Designing an antibody fragment against SdhE

The target is SdhE, a small bacterial FAD assembly factor. The site is a mostly helical surface with adjoining loops, mixing charged and hydrophobic side chains.

Target sequence: MNRMNMPETAPEDNISIKRKQLLFRSWHRGTREIDLLLGKFADSHVPGFGAEELALYDRFLNNSDPDIYNWLTGQEPVPPAEDTAVVQLLLAFYRQK

Starting antibody Fv: VH: EVQLVESGGGLVQPGGSLRLSCAASGFDIYGIFIHWVRQAPGKGLEWVASIYAIADDTYYADSVKGRFTISADTSKNTAYLQMNSLRAEDTAVYYCARLPDTKPRDGEFNVSYWGQGTLVTVSS VL: DIQMTQSPSSLSASVGDRVTITCRASQSIGTSLAWYQQKPGKAPKLLIYSASNLQSGVPSRFSGSRSGTDFTLTISSLQPEDFATYYCQQDYIVDDKVTFGQGTKVEIK

Modelled complex:
């Protein structure tokens, strides 16, 4: 992508691209259940994420779908290594109910 | 021991209402889709409604949209189908079911369970 | 809306026959298709999920295959307990709906 003078907009362009990539990945996991869990959260939160939250969410999305499902539905505890600020937002999004 | 048990069927006049229940045991309905599927006498299977309670998502066949409401009480592990403005063509055996996932995955996503069905007859 | 056209609507066959039932989707559903068997007075029983995967406990004489939007259930050697009605079901909700085929009744000749 190119705009005329871009030094201040290059970091924001990378963040905007990353948000779009993570929104897509959240909705395209391959099962209806996981797509809805990650996709609805992503629609609600990813547009407001800064670089740190995007990096944490990106790393979280590398986990297997069975693990993610079991954590979000409460069938398994979230491992300490995955217990980040973004994962806490995700758990709060579903587990309050 | 996984079980789905429907109840609440019966005879009702056109324009009337019934509420069906689907009590689940052996698994938690919160994190899976629960479906209502009906079968009119001598006819095929017709999907009616679905709920995915964790995401608060509901889906309806066009033939029942606006008249039927699917809901769940996760504390009772029970799904419901509230049927209003009933018509003769709603006469059927109503099943609640867990249907297989849309894509192959290991574990629980590729299971199917059906209840025994409950008969709803809409007749004057 | 996705339409599932199942054929034939009925067939007569003898024990030992090879039986083939076809289901056509009106648009692409990938491999998101299941096959069920239903006997009178009973709930449907899952045979095949994801077009070709045999459900646990289902005899190996049952198989499923896909060519584009055409899906096939095959019974390689029909047994007496296989006389039933068979349904396909698309399990991919493109338009937020689930759709069953019309059914195929397999009867003894």
């Amino acid at each position: 992508m190119n705009r005329m003078n871009m030094p201040e907009t290059a970091p924001e362009d990378n963040i905007s691209i990353k948000r779009k990539q993570l929104l897509f990945r959240s909705w395209h996991r391959g099962t209806r259940e996981i797509d809805l869990l990650l996709g609805k959260f992503a629609d609600s939160h990813v547009p407001g994420f800064g670089a740190e939250e995007l990096a944490l969410y990106d790393r979280f999305l590398n986990n297997s779908d069975p693990d993610i499902y079991n954590w979000l539905t409460g069938q398994e505890p979230v491992p300490p290594a995955e217990d980040t600020a973004v994962v806490q937002l995700l758990l709060a999004f579903y587990r309050q109910k | 021991e996984v079980q789905l048990v429907e109840s609440g069927g019966g005879l009702v006049q056109p324009g009337g209402s019934l509420r069906l229940s689907c009590a689940a045991s052996g698994f938690d309905i919160y994190g899976i889709f629960i479906h209502w599927v009906r079968q009119a006498p001598g006819k095929g299977l017709e999907w009616v409604a679905s709920i995915y309670a964790i995401a608060d998502d509901t889906y309806y066949a066009d033939s029942v949209k606006g008249r039927f409401t699917i809901s769940a009480d996760t504390s009772k592990n029970t799904a419901y189908l509230q049927m209003n403005s009933l018509r003769a063509e709603d006469t059927a055996v109503y099943y609640c079911a867990r249907l297989p996932d849309t894509k192959p995955r290991d574990g629980e996503f590729n299971v199917s369970y059906w209840g025994q069905g409950t008969l709803v007859t809409v007749s004057s | 809306d996705i339409q599932m056209t199942q054929s034939p609507s009925s067939l007569s066959a003898s024990v030992g026959d090879r039986v083939t039932i076809t289901c056509r989707a009106s648009q692409s559903i990938g491999t998101s298709l299941a096959w069920y068997q239903q006997k009178p007075g009973k709930a449907p029983k899952l045979l095949i999920y994801s077009a070709s995967n045999l459900q646990s406990g289902v005899p190996s004489r049952f198989s499923g295959s896909r060519s584009g939007t055409d899906f096939t259930l095959t019974i390689s050697s029909l047994q007496p307990e296989d006389f039933a009605t068979y349904y396909c079901q698309q399990d991919y909700i493109v338009d937020d709906k689930v759709t069953f085929g019309q059914g195929t009744k397999v009867e003894i000749k």

Numbering runs sequentially along each chain, without an antibody numbering scheme. All structures and outcomes here are computed, and none has been checked by experiment. Each trial modifies the working design, the best so far, and is compared with it.

What happens with heavy-chain Asp101 to Trp and Asp106 to Tyr?

Prediction: The pair is expected to enhance affinity greatly, and both are kept. Asp101 sits near the like charge of target Glu33, whereas Trp hydrogen-bonds to it and lies against target Thr31, Ile34 and Tyr69. Tyr106, also in CDR-H3, newly reaches target Asp65 and Pro66. Less repulsion and fuller packing may both contribute.

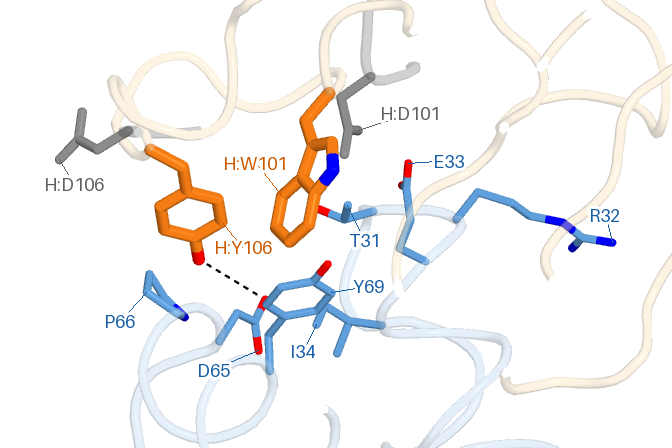
Heavy-chain Asp101 to Trp and Asp106 to Tyr, old side chains gray and new orange, with target residues including Glu33, Asp65 and Tyr69 in blue. Each close-up shows one of several predicted models, with close polar atoms joined by dashes; a bond that most other predictions lack is treated as absent in the text.

What about heavy-chain Gly31 to Ile with Trp101 to Leu?

Prediction: Modelled binding diminishes, so neither is kept. Ile31 reaches target Thr73 and Gln75, but Leu101 touches only target Glu33, without a hydrogen bond. Losing the broad indole ring is the likelier cost.

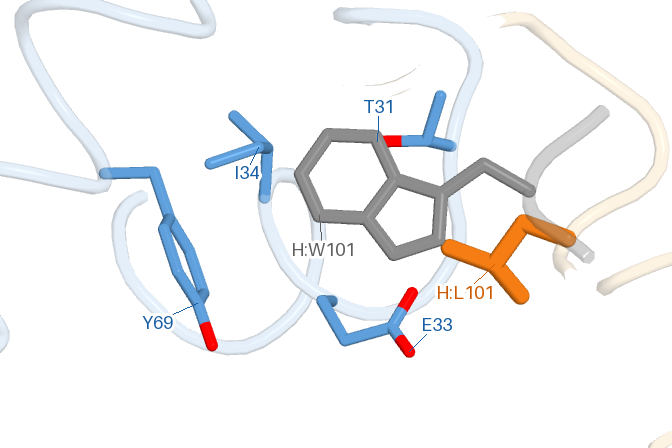
Heavy-chain Trp101 to Leu, with target Thr31, Glu33, Ile34 and Tyr69.

How does heavy-chain Asp57 to Glu fare?

Prediction: It is predicted to boost binding and joins the working design. This CDR-H2 residue keeps its salt bridge to target Lys40 and its contact with target Leu36. The extra methylene appears to let it rest against the lysine as well.

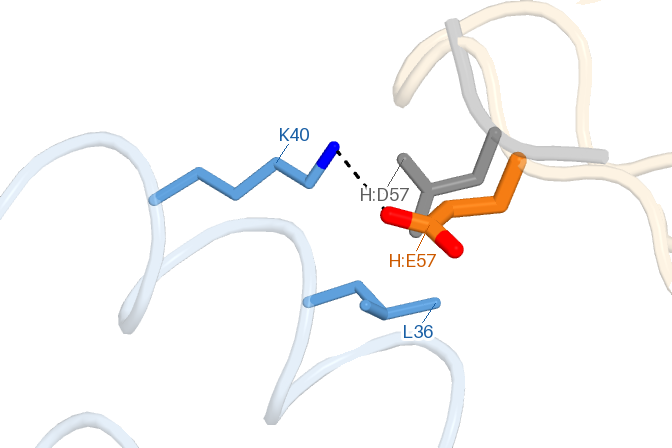
Heavy-chain Asp57 to Glu, beside target Leu36 and Lys40.

What follows from heavy-chain Tyr52 to Leu and light-chain Tyr92 to Ile?

Prediction: Expected affinity falls sharply, and both are discarded. Position 52 loses target Leu37 and a hydrogen bond to the backbone of target Glu33, while position 92 lets go of target Arg32. The aliphatic replacements probably lack the reach of the rings.

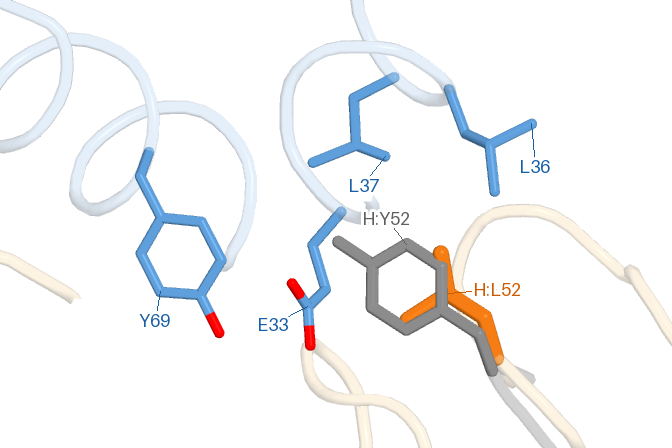
Heavy-chain Tyr52 to Leu, near target Glu33, Leu36 and Leu37.

And heavy-chain Glu57 to Trp with Tyr106 to Val?

Prediction: These are expected to reduce affinity greatly and are dropped. The variant cannot be placed reliably, so its contacts are unknown. It gives up both the acid that pairs with target Lys40 and the ring that meets target Pro66.

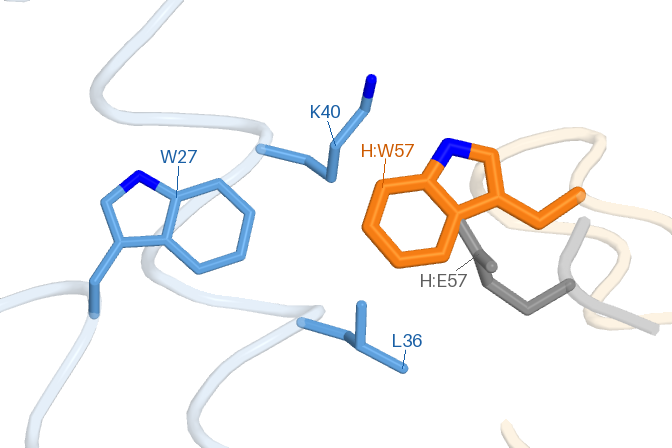
Heavy-chain Glu57 to Trp, with target Trp27, Leu36 and Lys40.

What do heavy-chain Gly31 to Leu and Tyr59 to Arg do?

Prediction: They are predicted to diminish binding, and the working design stands. Leu31 adds contact with target Thr73, but Arg59 replaces a hydrogen bond to target Arg32 with a nearby positive charge. Repulsion is a plausible cause.

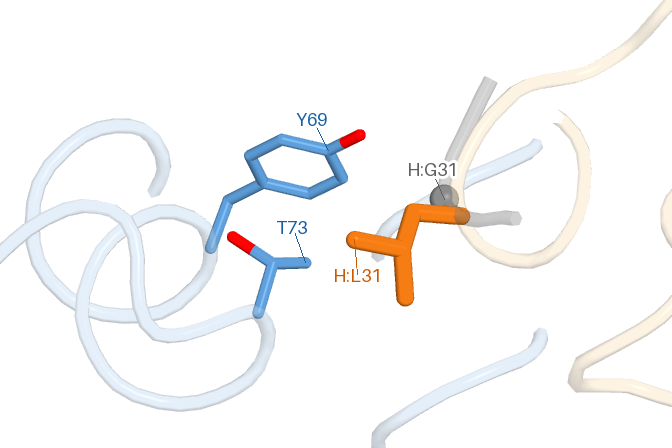
Heavy-chain Gly31 to Leu, beside target Tyr69 and Thr73.

How about heavy-chain Tyr52 to Trp and Tyr106 to His?

Prediction: A large loss of affinity is expected, so neither stays. His106 still meets target Pro66, and Trp52 extends to target Lys40, but the binder shifts and loses backbone hydrogen bonds to target Tyr69 and Lys40. Trp may be too bulky here.

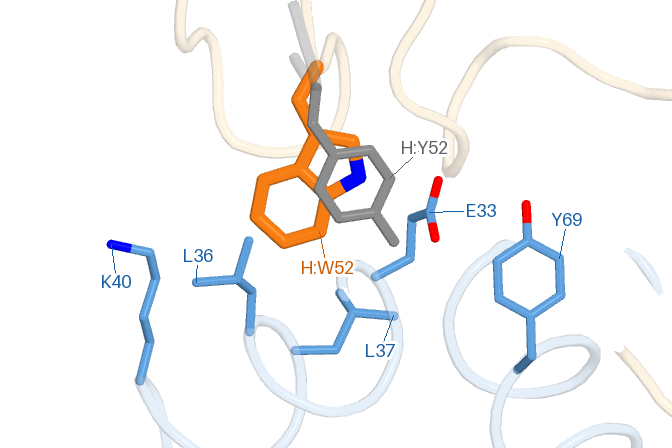
Heavy-chain Tyr52 to Trp, among target Glu33, Leu36, Leu37 and Lys40.

What comes of heavy-chain Gly31 to Ile, Tyr52 to Leu and Trp101 to Ser?

Prediction: Computed binding diminishes greatly, and all are set aside. Ser101 hydrogen-bonds to target Glu33 but supplies none of the tryptophan's packing, and Leu52 again misses target Leu37. The added contacts of Ile31 apparently cannot make up for the missing rings.

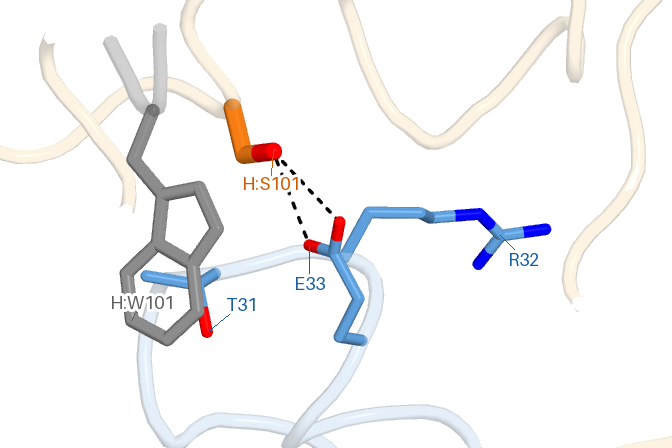
Heavy-chain Trp101 to Ser near target Thr31, Arg32 and Glu33, with the old binder laid onto the new pose.

What is the effect of heavy-chain Phe33 to Leu and light-chain Tyr92 to Val?

Prediction: The pair is expected to reduce affinity and is not kept. Leu33 holds target Arg32 and Glu33 but loses target Leu36, while Val92 trades packing against target Arg32 for a backbone hydrogen bond. Thinner hydrophobic cover may explain the decline.

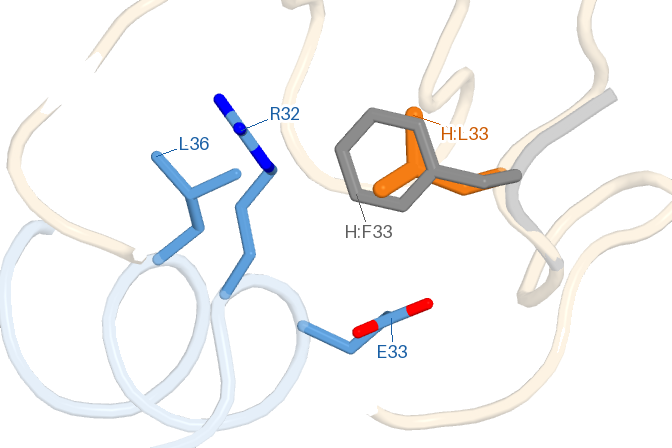
Heavy-chain Phe33 to Leu, with target Arg32, Glu33 and Leu36.

What about heavy-chain Thr102 to Gly and Lys103 to Pro, plus light-chain Ser32 to Tyr?

Prediction: Together they are predicted to boost binding, and all carry forward. Tyr32 hydrogen-bonds to the backbone of target Gly30, where Ser had no stable contact. Pro103 only grazes that glycine, which Lys lay against, and position 102 stays off the target. Heavy-chain Arg105 and Tyr106 gain hydrogen bonds to the backbone of target Arg29, perhaps because Gly and Pro reshape CDR-H3.

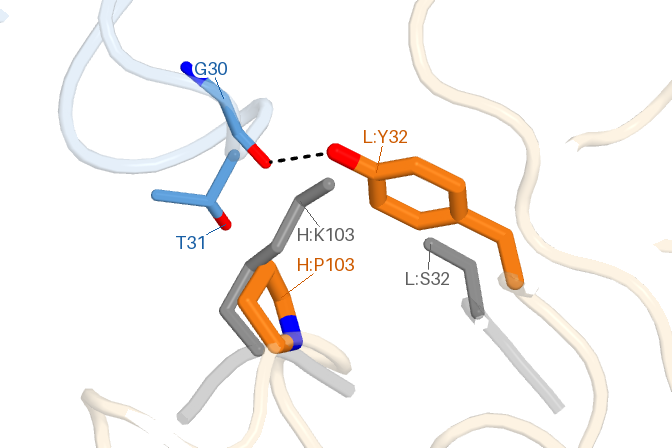
Heavy-chain Lys103 to Pro and light-chain Ser32 to Tyr, beside target Gly30 and Thr31.

How do heavy-chain Phe33 to Arg, Glu57 to Phe and Arg105 to Ser fare?

Prediction: Expected affinity drops steeply, and none is retained. No trustworthy structure emerges to explain why. The substitutions remove the partners of target Lys40 and Arg29, and could put a positive charge beside target Arg32.

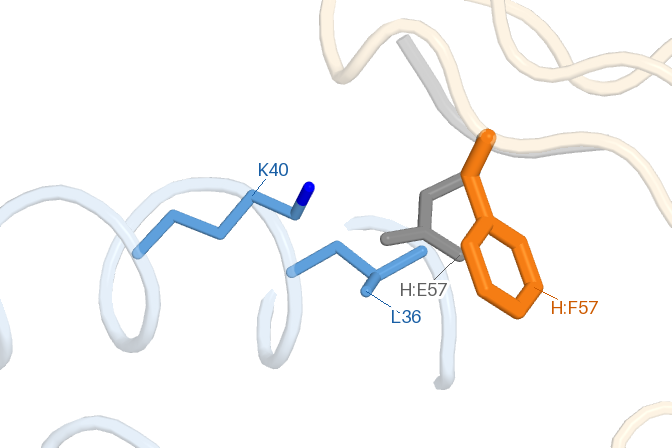
Heavy-chain Glu57 to Phe near target Leu36 and Lys40, with the variant laid onto the earlier pose.

What happens with heavy-chain Ile32 to Val, Tyr59 to Phe and Tyr106 to Ala?

Prediction: The set is predicted to diminish binding greatly and is dropped. Val32 changes little, and Phe59 settles against target Leu36. Ala106 merely brushes target Pro66, losing the tyrosine's packing and its hydrogen bonds to target Arg29 and Asp65, which is probably the main cost.

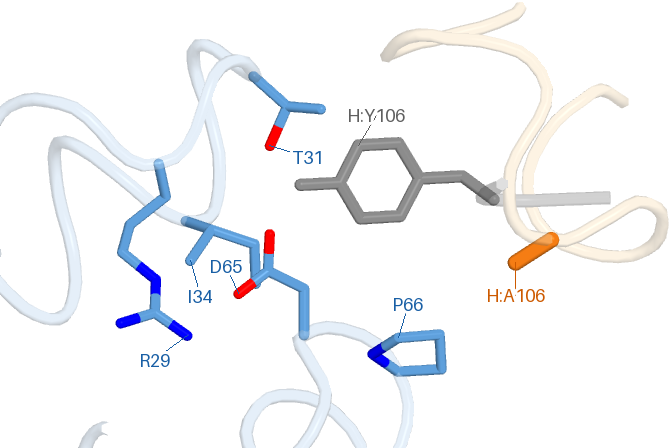
Heavy-chain Tyr106 to Ala, with target Arg29, Thr31, Asp65 and Pro66.

And heavy-chain Gly31 to Ile with Tyr106 to Phe?

Prediction: These are expected to enhance affinity and enter the working design. Ile31 keeps the backbone hydrogen bond to target Tyr69 and adds packing there and on target Thr73 and Gln75. Phe106 gives up the tyrosine's hydrogen bonds but gains target Ile34, while heavy-chain Arg105 forms a salt bridge with target Asp65. Earlier trials with Ile31 also removed Trp101, which may have masked a benefit.

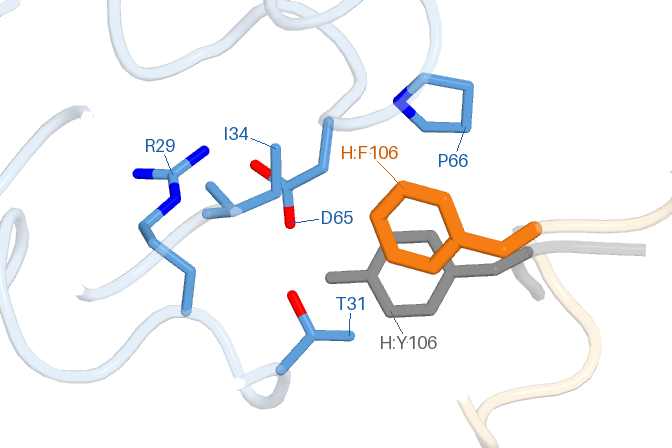
Heavy-chain Tyr106 to Phe, among target Thr31, Ile34, Asp65 and Pro66.

What does heavy-chain Ile32 to Met do?

Prediction: Modelled binding is about the same, so Ile stays. Either side chain only skims target Tyr69, suggesting that this CDR-H1 position contributes little directly.

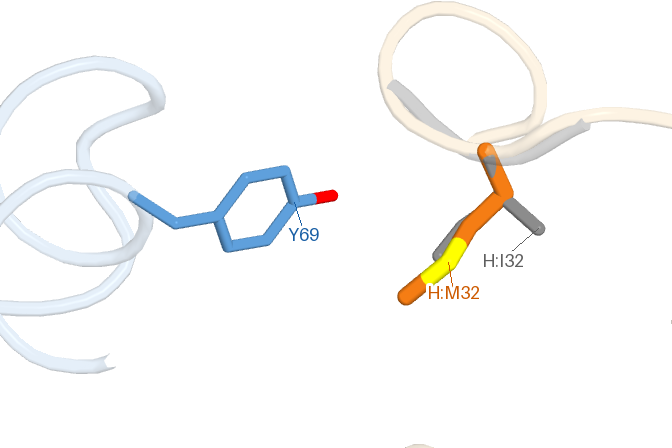
Heavy-chain Ile32 to Met, near target Tyr69.

How about light-chain Tyr92 to Leu?

Prediction: Affinity is expected to hold steady, and Tyr remains. Leu lies against target Arg32 in place of a backbone hydrogen bond, and that arginine's salt bridge passes from light-chain Asp91 to light-chain Asp96. The exchanges seem to balance.

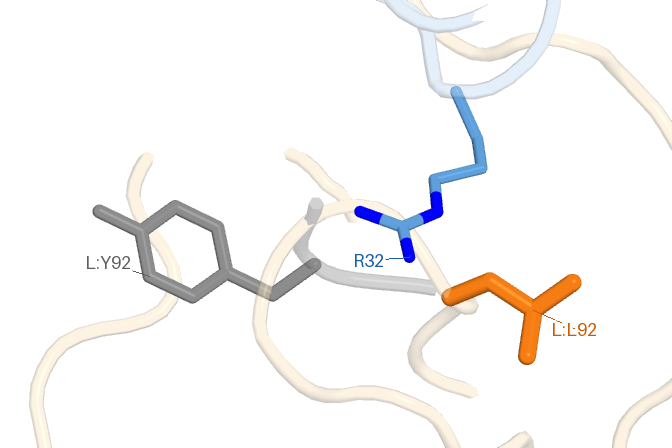
Light-chain Tyr92 to Leu near target Arg32, with the old binder laid onto the new pose.

What follows from light-chain Asp91 to Ala?

Prediction: This substitution alone is predicted to diminish binding greatly and is rejected. The salt bridge to target Arg32 disappears, and heavy-chain Trp101 loses target Glu33 and Ile34, meeting the arginine instead. The CDR-L3 acid may therefore organize its neighbours as well as pair a charge.

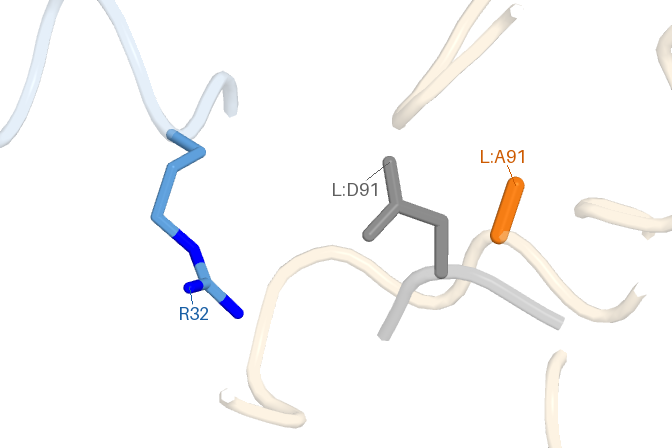
Light-chain Asp91 to Ala, beside target Arg32.

What comes of light-chain Thr31 to Asn and Ile93 to Tyr?

Prediction: Expected affinity is essentially unchanged, and neither is adopted. Position 31 has no lasting target contact either way, and Tyr93 covers target Gly30 and Thr31 just as Ile does.

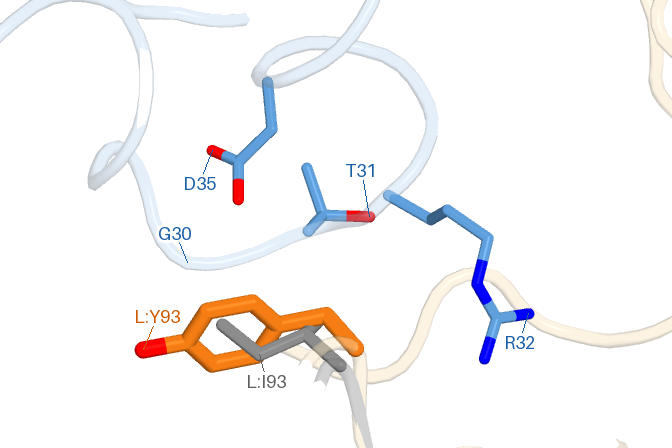
Light-chain Ile93 to Tyr, with target Gly30, Thr31, Arg32 and Asp35.

The best design overall carries heavy-chain Gly31 to Ile, Asp57 to Glu, Asp101 to Trp, Thr102 to Gly, Lys103 to Pro and Asp106 to Phe, with light-chain Ser32 to Tyr. It is predicted to bind far better than the starting Fv, and its interface is modelled with confidence.

Final sequence: VH: EVQLVESGGGLVQPGGSLRLSCAASGFDIYIIFIHWVRQAPGKGLEWVASIYAIADETYYADSVKGRFTISADTSKNTAYLQMNSLRAEDTAVYYCARLPWGPPRFGEFNVSYWGQGTLVTVSS VL: DIQMTQSPSSLSASVGDRVTITCRASQSIGTYLAWYQQKPGKAPKLLIYSASNLQSGVPSRFSGSRSGTDFTLTISSLQPEDFATYYCQQDYIVDDKVTFGQGTKVEIK

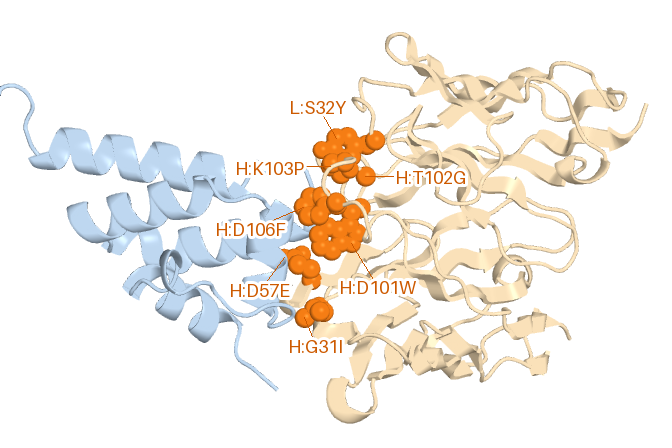
The final complex, with the target pale blue, the binder pale orange and side chains that differ from the start as orange spheres.

What does SdhE want from a binder? The predictions favor aromatic rings at heavy-chain positions 33, 52, 101 and 106, covering the target from Thr31 to Leu37 and around Pro66 and Tyr69. On the heavy chain, that means Phe33, Tyr52, Trp101, and Phe or Tyr at 106, with Ile31 extending the packing. Light-chain Tyr32, alongside heavy-chain Gly102 and Pro103, suits the target loop at Arg29 and Gly30. These preferences come from combined substitutions, so individual credit is uncertain.

Single substitutions support acids facing the target's basic residues: light-chain Asp91 for target Arg32, and heavy-chain Glu57 for target Lys40. The predictions argue against removing those acids, placing like charges beside target Arg32 or Glu33, replacing the central rings with smaller side chains, or enlarging heavy-chain Tyr52 to Trp.